# Mutations in a minibinder against a Methylophilus adenylyltransferase

A tryptophan, set among prolines, histidines and a leucine, marked the binding site on the target, a probable nicotinate-nucleotide adenylyltransferase from Methylophilus. Every structure and binding outcome described here was computed, not measured.

Target sequence: MEVIGIFGGTFNPIHKGHLVLAETVLDTLHCTQIRVIPAAVPPHKETPAVTAQHRAEMVKLAIQDQPKLVLDTCELDRQGPSYTIETLHLLRTRFPDQALCLIMGQDSYAKLPTWHRWLELLNYCHLLVVHRADKEKTLTLHPQHEGKLVDIATAPQAFAAQANGLISFLTQAPPDISSTRIREQLSQNGEMTITDIPPRVWQYIKENRLYQKT

Starting binder, 70 residues: MDAGLQIILGIIMENYDEEMAEAKTYEEKREVYEHYLDVLEELVEWYRKNYGIDEELEKLFEDFKFEFDN

Computed backbone of the complex, before any changes:
Amino acid sequence: MEVIGIFGGTFNPIHKGHLVLAETVLDTLHCTQIRVIPAAVPPHKETPAVTAQHRAEMVKLAIQDQPKLVLDTCELDRQGPSYTIETLHLLRTRFPDQALCLIMGQDSYAKLPTWHRWLELLNYCHLLVVHRADKEKTLTLHPQHEGKLVDIATAPQAFAAQANGLISFLTQAPPDISSTRIREQLSQNGEMTITDIPPRVWQYIKENRLYQKT
Amino acid sequence: MDAGLQIILGIIMENYDEEMAEAKTYEEKREVYEHYLDVLEELVEWYRKNYGIDEELEKLFEDFKFEFDN
């Protein structure tokens, strides 16, 4: 069956590290598309100057040249708290016959038990957990996920064989790029050349004077 | 309670303590508490369905229900 990737994040801003990861997942899982889903509320509930609409527009500009990457604003279109399980339910209704694969980082997976209805996620999707090989943290499977782990390197079609219920760890050494460092650099020097951001996104940031010191 | 459940509860309660410490207003603290109340309730219900009643987990959840109003 087709495999659809689900790539959520704040994207504040989206950067080249996000795009490298997305391309790696497209190639590794043979995804027919990846839904790039900006979060409705930033993790720290601030930045009125950089609205959800700005973040969505930057995503749109960043993915413009890759037709398999699709902006999905479903979390921005909802009222009230936005939970990943609700997004997955919506996407499963939209894509009833495809495998869904939620892409997350190792830090998110470590905190997964704090997510609303986290034990139900595998009822809707597979999990692809990105582990950075250059980090000291060890990625450990949660006990409740025992028996769900597969190695995509040795079983590359496992996610295409069923709609949901499996976990794989993807070891990567992605570019050392962080939205937090980008925001810090921009707040200190608005004319600085930012090579870690796609050119169209950088142009948008300059035109709208985003992340400037106030 | 078993070791797997202890590990999961440890993760939940550590993050609860961290988020409560970071919250500044009453409304922010109430949002954190309500979220973790929900997370704990779901864990209790899941455990009952799959393994039955764990008295330590039930007591922790009952104690947590009154923590914010104290």

On binder helix 1, I8 lay against that tryptophan, W118, while I11 and I12 met target P113. Helix 2 ran past target T114, H116, R117 and L119. Each design was made from, and compared with, the best binder so far, called the reference.

## 1. A3→K

Binder A3, on helix 1, had no steady contact with the target. The lysine design was superior by the score and became the reference. K3 made no lasting contact either, so the interface did not explain the gain.

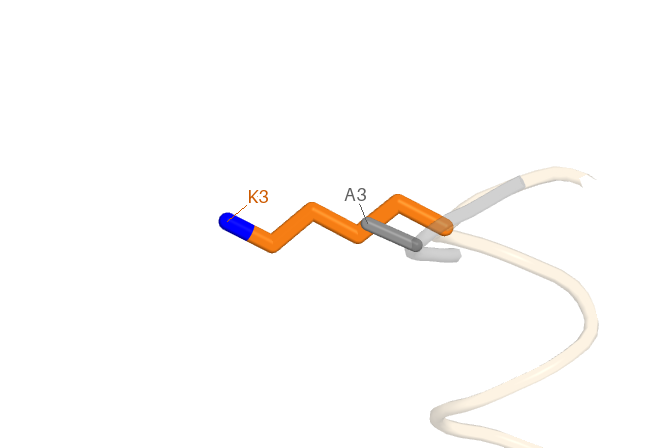
A3→K, with the old side chain gray and the new one orange; target residues, blue in close-ups, are too distant to appear. Here and below, any dashes link polar atoms that lie close in one sampled model; the text follows the consensus of the predictions, so the two can differ.

## 2. W46→Y

Binder W46, on helix 2, rested against target L119. Computed binding went up with tyrosine, and the mutation was carried forward. Y46 kept an aromatic face against the same leucine, and the unchanged contact gave no clear reason for the improvement.

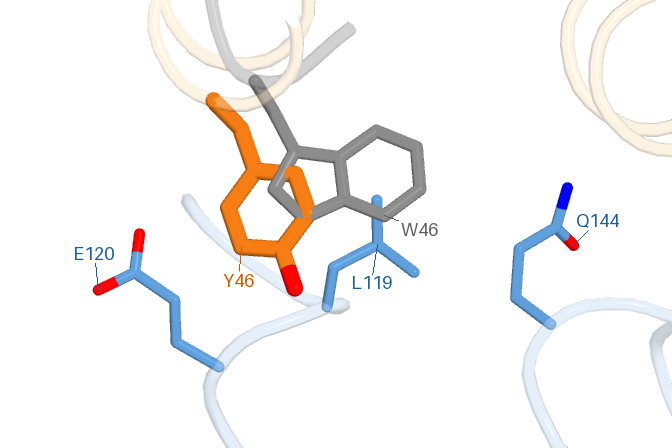
W46→Y beside target L119, E120 and Q144.

## 3. N15→L/E42→D

Binder N15, on helix 1, touched target K111 and T114. Binder E42, on helix 2, lay along target H116 and R117, hydrogen-bonding to the former and to the backbone of the latter.

The design was predicted to bind worse and was dropped. L15 kept the same neighbors, but D42 retained only the bond to target H116, and binder I11 lost target P113. Aspartate may have been too short to reach R117, although the effects of the two mutations were not separated.

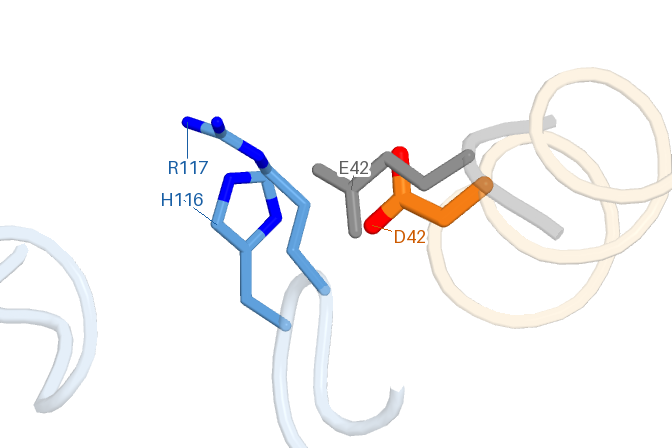
E42→D beside target H116 and R117.

## 4. D17→E

Binder D17, on helix 1, had no regular partner on the target. Glutamate left computed binding about level, and the reference stood. E17 also stayed clear of the interface, where lengthening a side chain without changing its charge presumably mattered little.

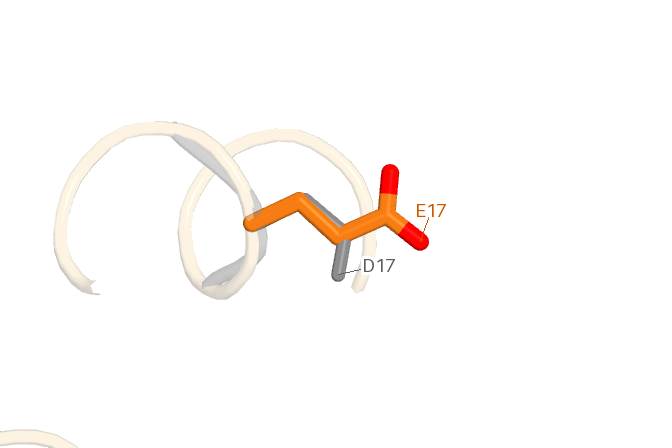
D17→E, with no target residue near enough to draw.

## 5. Y33→H/E42→H

Both mutations lay on binder helix 2. Y33 made no steady target contact, whereas E42 hydrogen-bonded to target H116 and the R117 backbone.

The pair was predicted to be advantageous, and both entered the reference. H33 remained out of contact. H42 lay against target R117, L119 and E120 and hydrogen-bonded to the L119 backbone. Binder D38 now bonded to target H116, and binder I8 gained target P143. The contacts suggested a better fit around position 42, but this design alone could not assign the credit.

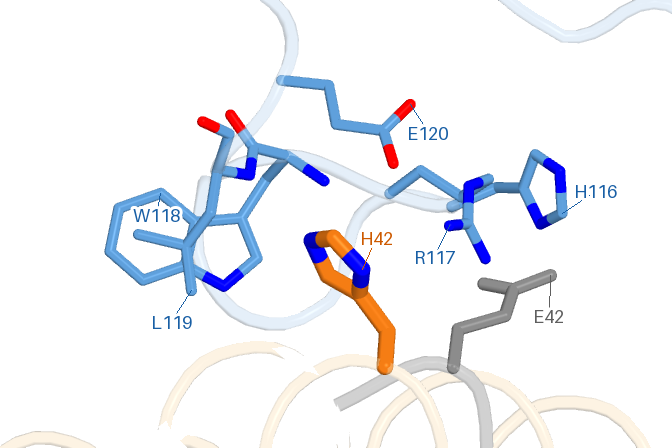
E42→H beside the target stretch from H116 to E120.

## 6. L43→V

Binder L43, on helix 2, only grazed target L119. Valine was predicted to be tolerated, with no clear gain, and was not kept. V43 brushed target W118 instead, while binder I8 lost target H142 and P143. Position 43 seemed peripheral enough to accept a smaller hydrophobic residue.

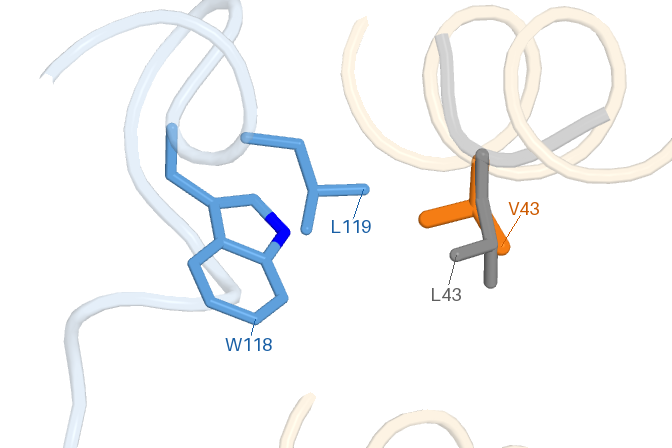
L43→V near target W118 and L119.

## 7. H42→E

This mutation restored glutamate where binder H42 had touched target R117, L119 and E120. The design was inferior by the score, so histidine stayed.

E42 resumed its bonds to target H116 and the R117 backbone but did not engage L119 or E120, and binder D38 lost its bond to H116. With binder H33 unchanged, the comparison isolated the benefit of H42. Its ring probably combined packing with a backbone hydrogen bond while leaving target H116 free for D38.

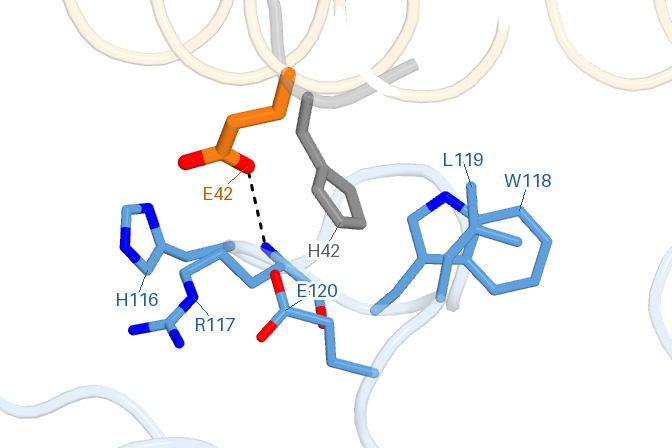
H42→E with target H116, R117, W118, L119 and E120.

## 8. N15→Q/H35→Q

Binder N15 touched target T114 from helix 1, and binder H35 hydrogen-bonded to that threonine's backbone from helix 2. Computed binding went down sharply, and the reference was retained.

The binder could not be placed reliably, so new contacts could not be read. Flexible glutamines may have disturbed the fit around T114, but either mutation, or both, could have been responsible.

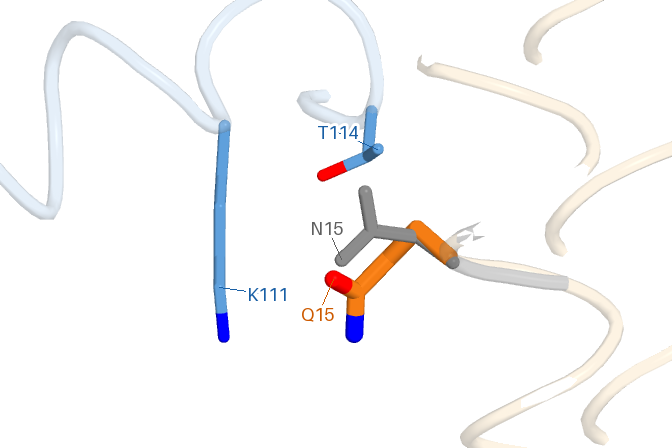
N15→Q laid onto the reference pose, near target K111 and T114.

## 9. I12→Y

Binder I12, on helix 1, sat against target P113. Tyrosine was predicted to be damaging and was not adopted.

Y12 touched target P113 and T114 and hydrogen-bonded to the P113 backbone. However, binder I11 lost P113, and binder I8 lost target H142 and P143. The bulky ring likely shifted helix 1, costing more in neighboring packing than the new bond returned.

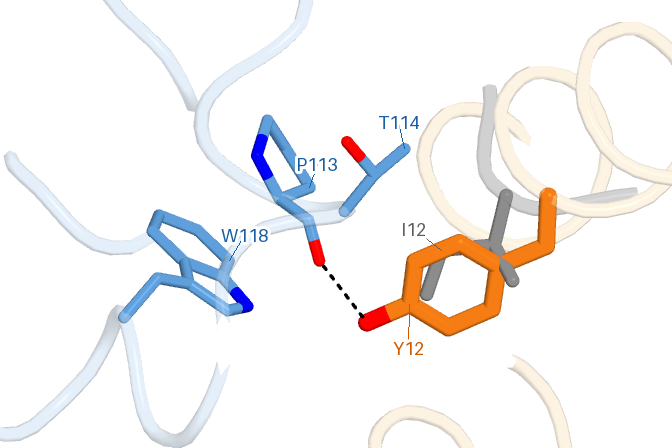
I12→Y beside target P113, T114 and W118.

## 10. Y46→W

Binder Y46, which leaned on target L119, was returned to tryptophan. Computed binding was about unchanged, and tyrosine remained. W46 contacted target L119 and Q144. The advantage of tyrosine in design 2 thus did not reappear, perhaps because binder H42 now also engaged L119.

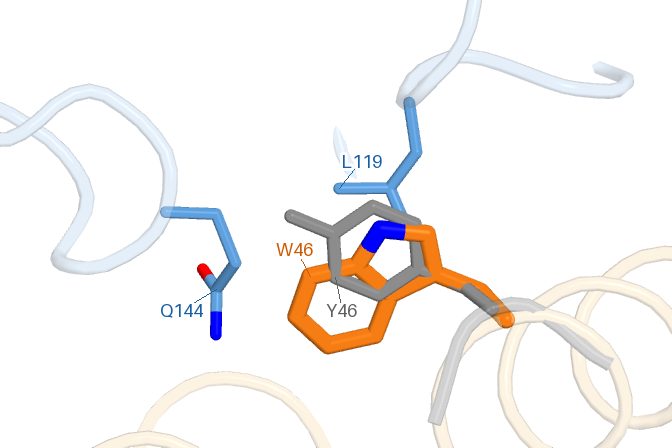
Y46→W beside target L119 and Q144.

## 11. I8→L

Binder I8, on helix 1, nestled among target P113, W118, H142, P143 and Q144. The leucine design was predicted to bind worse and was set aside.

L8 kept target P113, W118 and Q144 but lost H142 and P143. Because the two side chains are isomers, branching probably governed the fit. The same contacts had vanished without penalty in design 6, so their loss was at most a partial explanation.

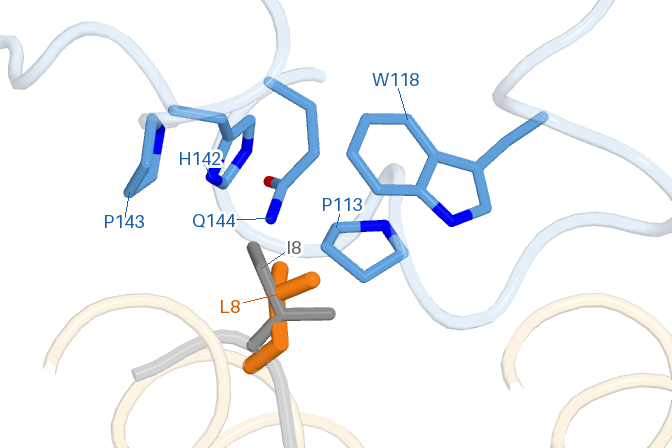
I8→L among target P113, W118, H142, P143 and Q144.

## 12. H42→V

Binder H42 contacted target R117, L119 and E120 and bonded to the L119 backbone. The valine design was far inferior by the score, and the reference stood.

V42 touched only target R117, and binder I8 lost target P143. Short and nonpolar, valine could make none of the side-chain hydrogen bonds available to histidine or glutamate, which plausibly explained the size of the drop.

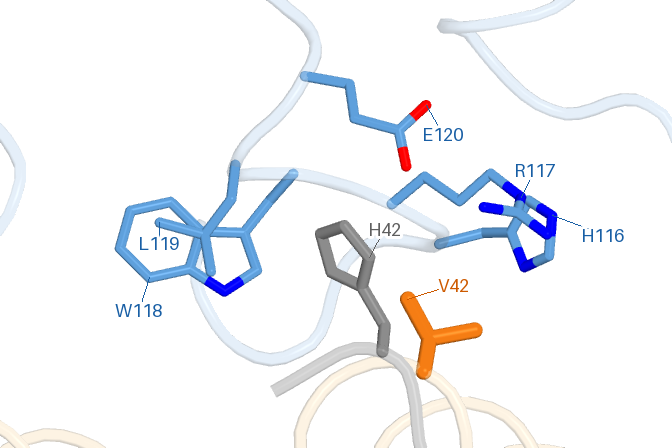
H42→V opposite target residues H116 through E120.

## 13. D38→L/Y46→F

On binder helix 2, D38 hydrogen-bonded to target H116 and Y46 lay against target L119. The pair was predicted to be severely damaging and was discarded.

No trustworthy bound arrangement emerged. Leucine removed the carboxylate that had engaged H116, and phenylalanine removed a hydroxyl. The first seemed the larger chemical change, but this design could not distinguish their effects.

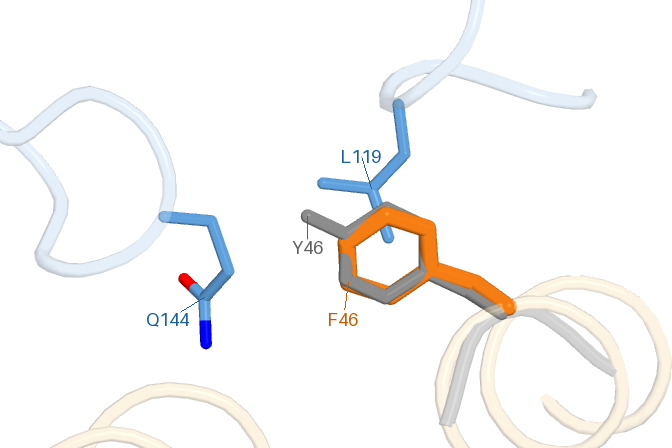
Y46→F laid onto the reference pose, near target L119 and Q144.

## 14. I12→V

Binder I12, in contact with target P113, was shortened by one carbon. The design was about equal by the score, and isoleucine was retained. V12 still met the proline, suggesting that a compact aliphatic group sufficed where tyrosine had fitted poorly.

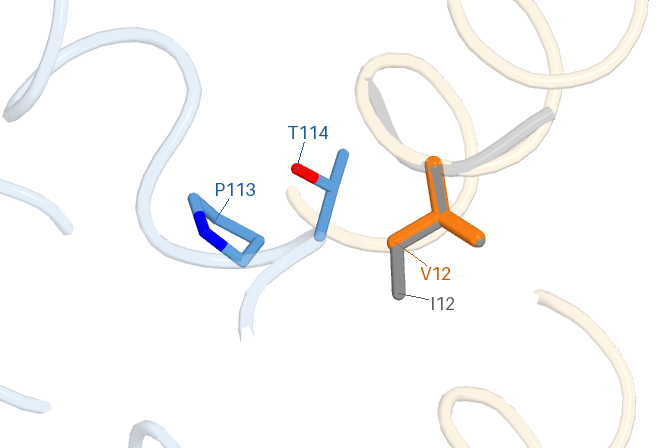
I12→V beside target P113 and T114.

## 15. Y46→G/Y47→N

Binder Y46 covered target L119, and its helix 2 neighbor Y47 hydrogen-bonded to target Q144. The design was predicted to bind much worse, and neither mutation was kept.

Neither G46 nor N47 held a steady target contact. Removing both rings probably released this end of the interface, and glycine may also have destabilized the helix. The share of each mutation remained unknown.

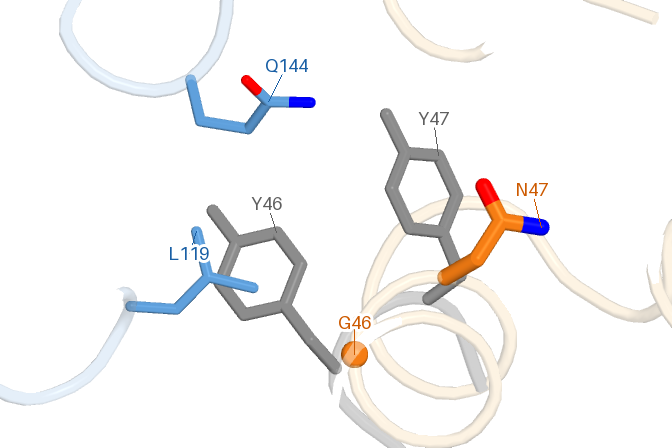
Y46→G/Y47→N near target L119 and Q144.

## 16. Y46→F

Binder Y46, resting on target L119, was changed to phenylalanine, this time alone. The mutation was predicted to be tolerated, with little change either way, and the reference stayed.

F46 kept the leucine contact, so the hydroxyl appeared dispensable. By inference, the large loss in design 13 came from D38→L or from the combination.

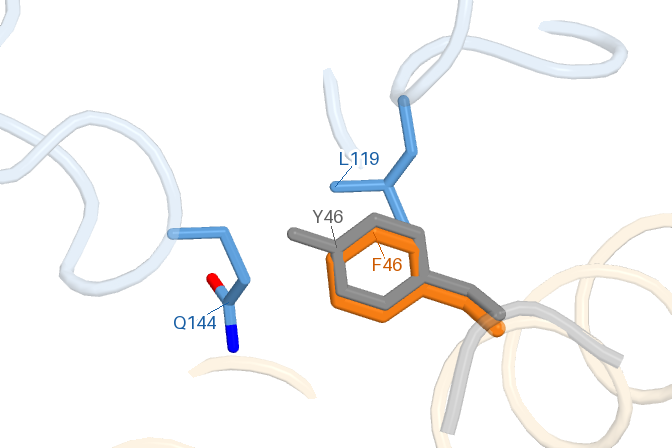
Y46→F beside target L119 and Q144.

## The final binder and the preferences of the site

Design 5 was the best overall, carrying A3→K/Y33→H/E42→H/W46→Y. It was predicted to bind far better than the starting binder, and its interface was modelled with confidence.

Final sequence: MDKGLQIILGIIMENYDEEMAEAKTYEEKREVHEHYLDVLEHLVEYYRKNYGIDEELEKLFEDFKFEFDN

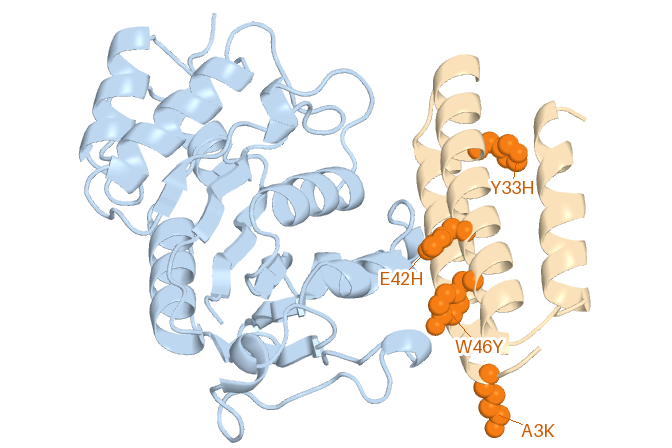
The final complex, with the target pale blue, the binder pale orange and side chains that differ from the start as orange spheres.

On binder helix 1, the predictions favored compact, branched hydrophobic residues: isoleucine at 8, between target P113, W118 and H142–Q144, and isoleucine or valine at 12, against P113. Lysine at 3 helped for no visible reason. Binder N15 and H35, tested only as a pair, were best left in place around target T114.

On helix 2, they favored histidine at 42, reaching the target L119 backbone, and an aromatic ring at 46 against that leucine. Less direct evidence supported hydrogen-bonding partners for target H116 and Q144, supplied by binder D38 and Y47.

The predictions disfavored leucine at binder position 8, bulky tyrosine at 12, glutamate and especially valine at 42, paired glutamines at 15 and 35, loss of both rings at 46 and 47, and probably leucine at 38.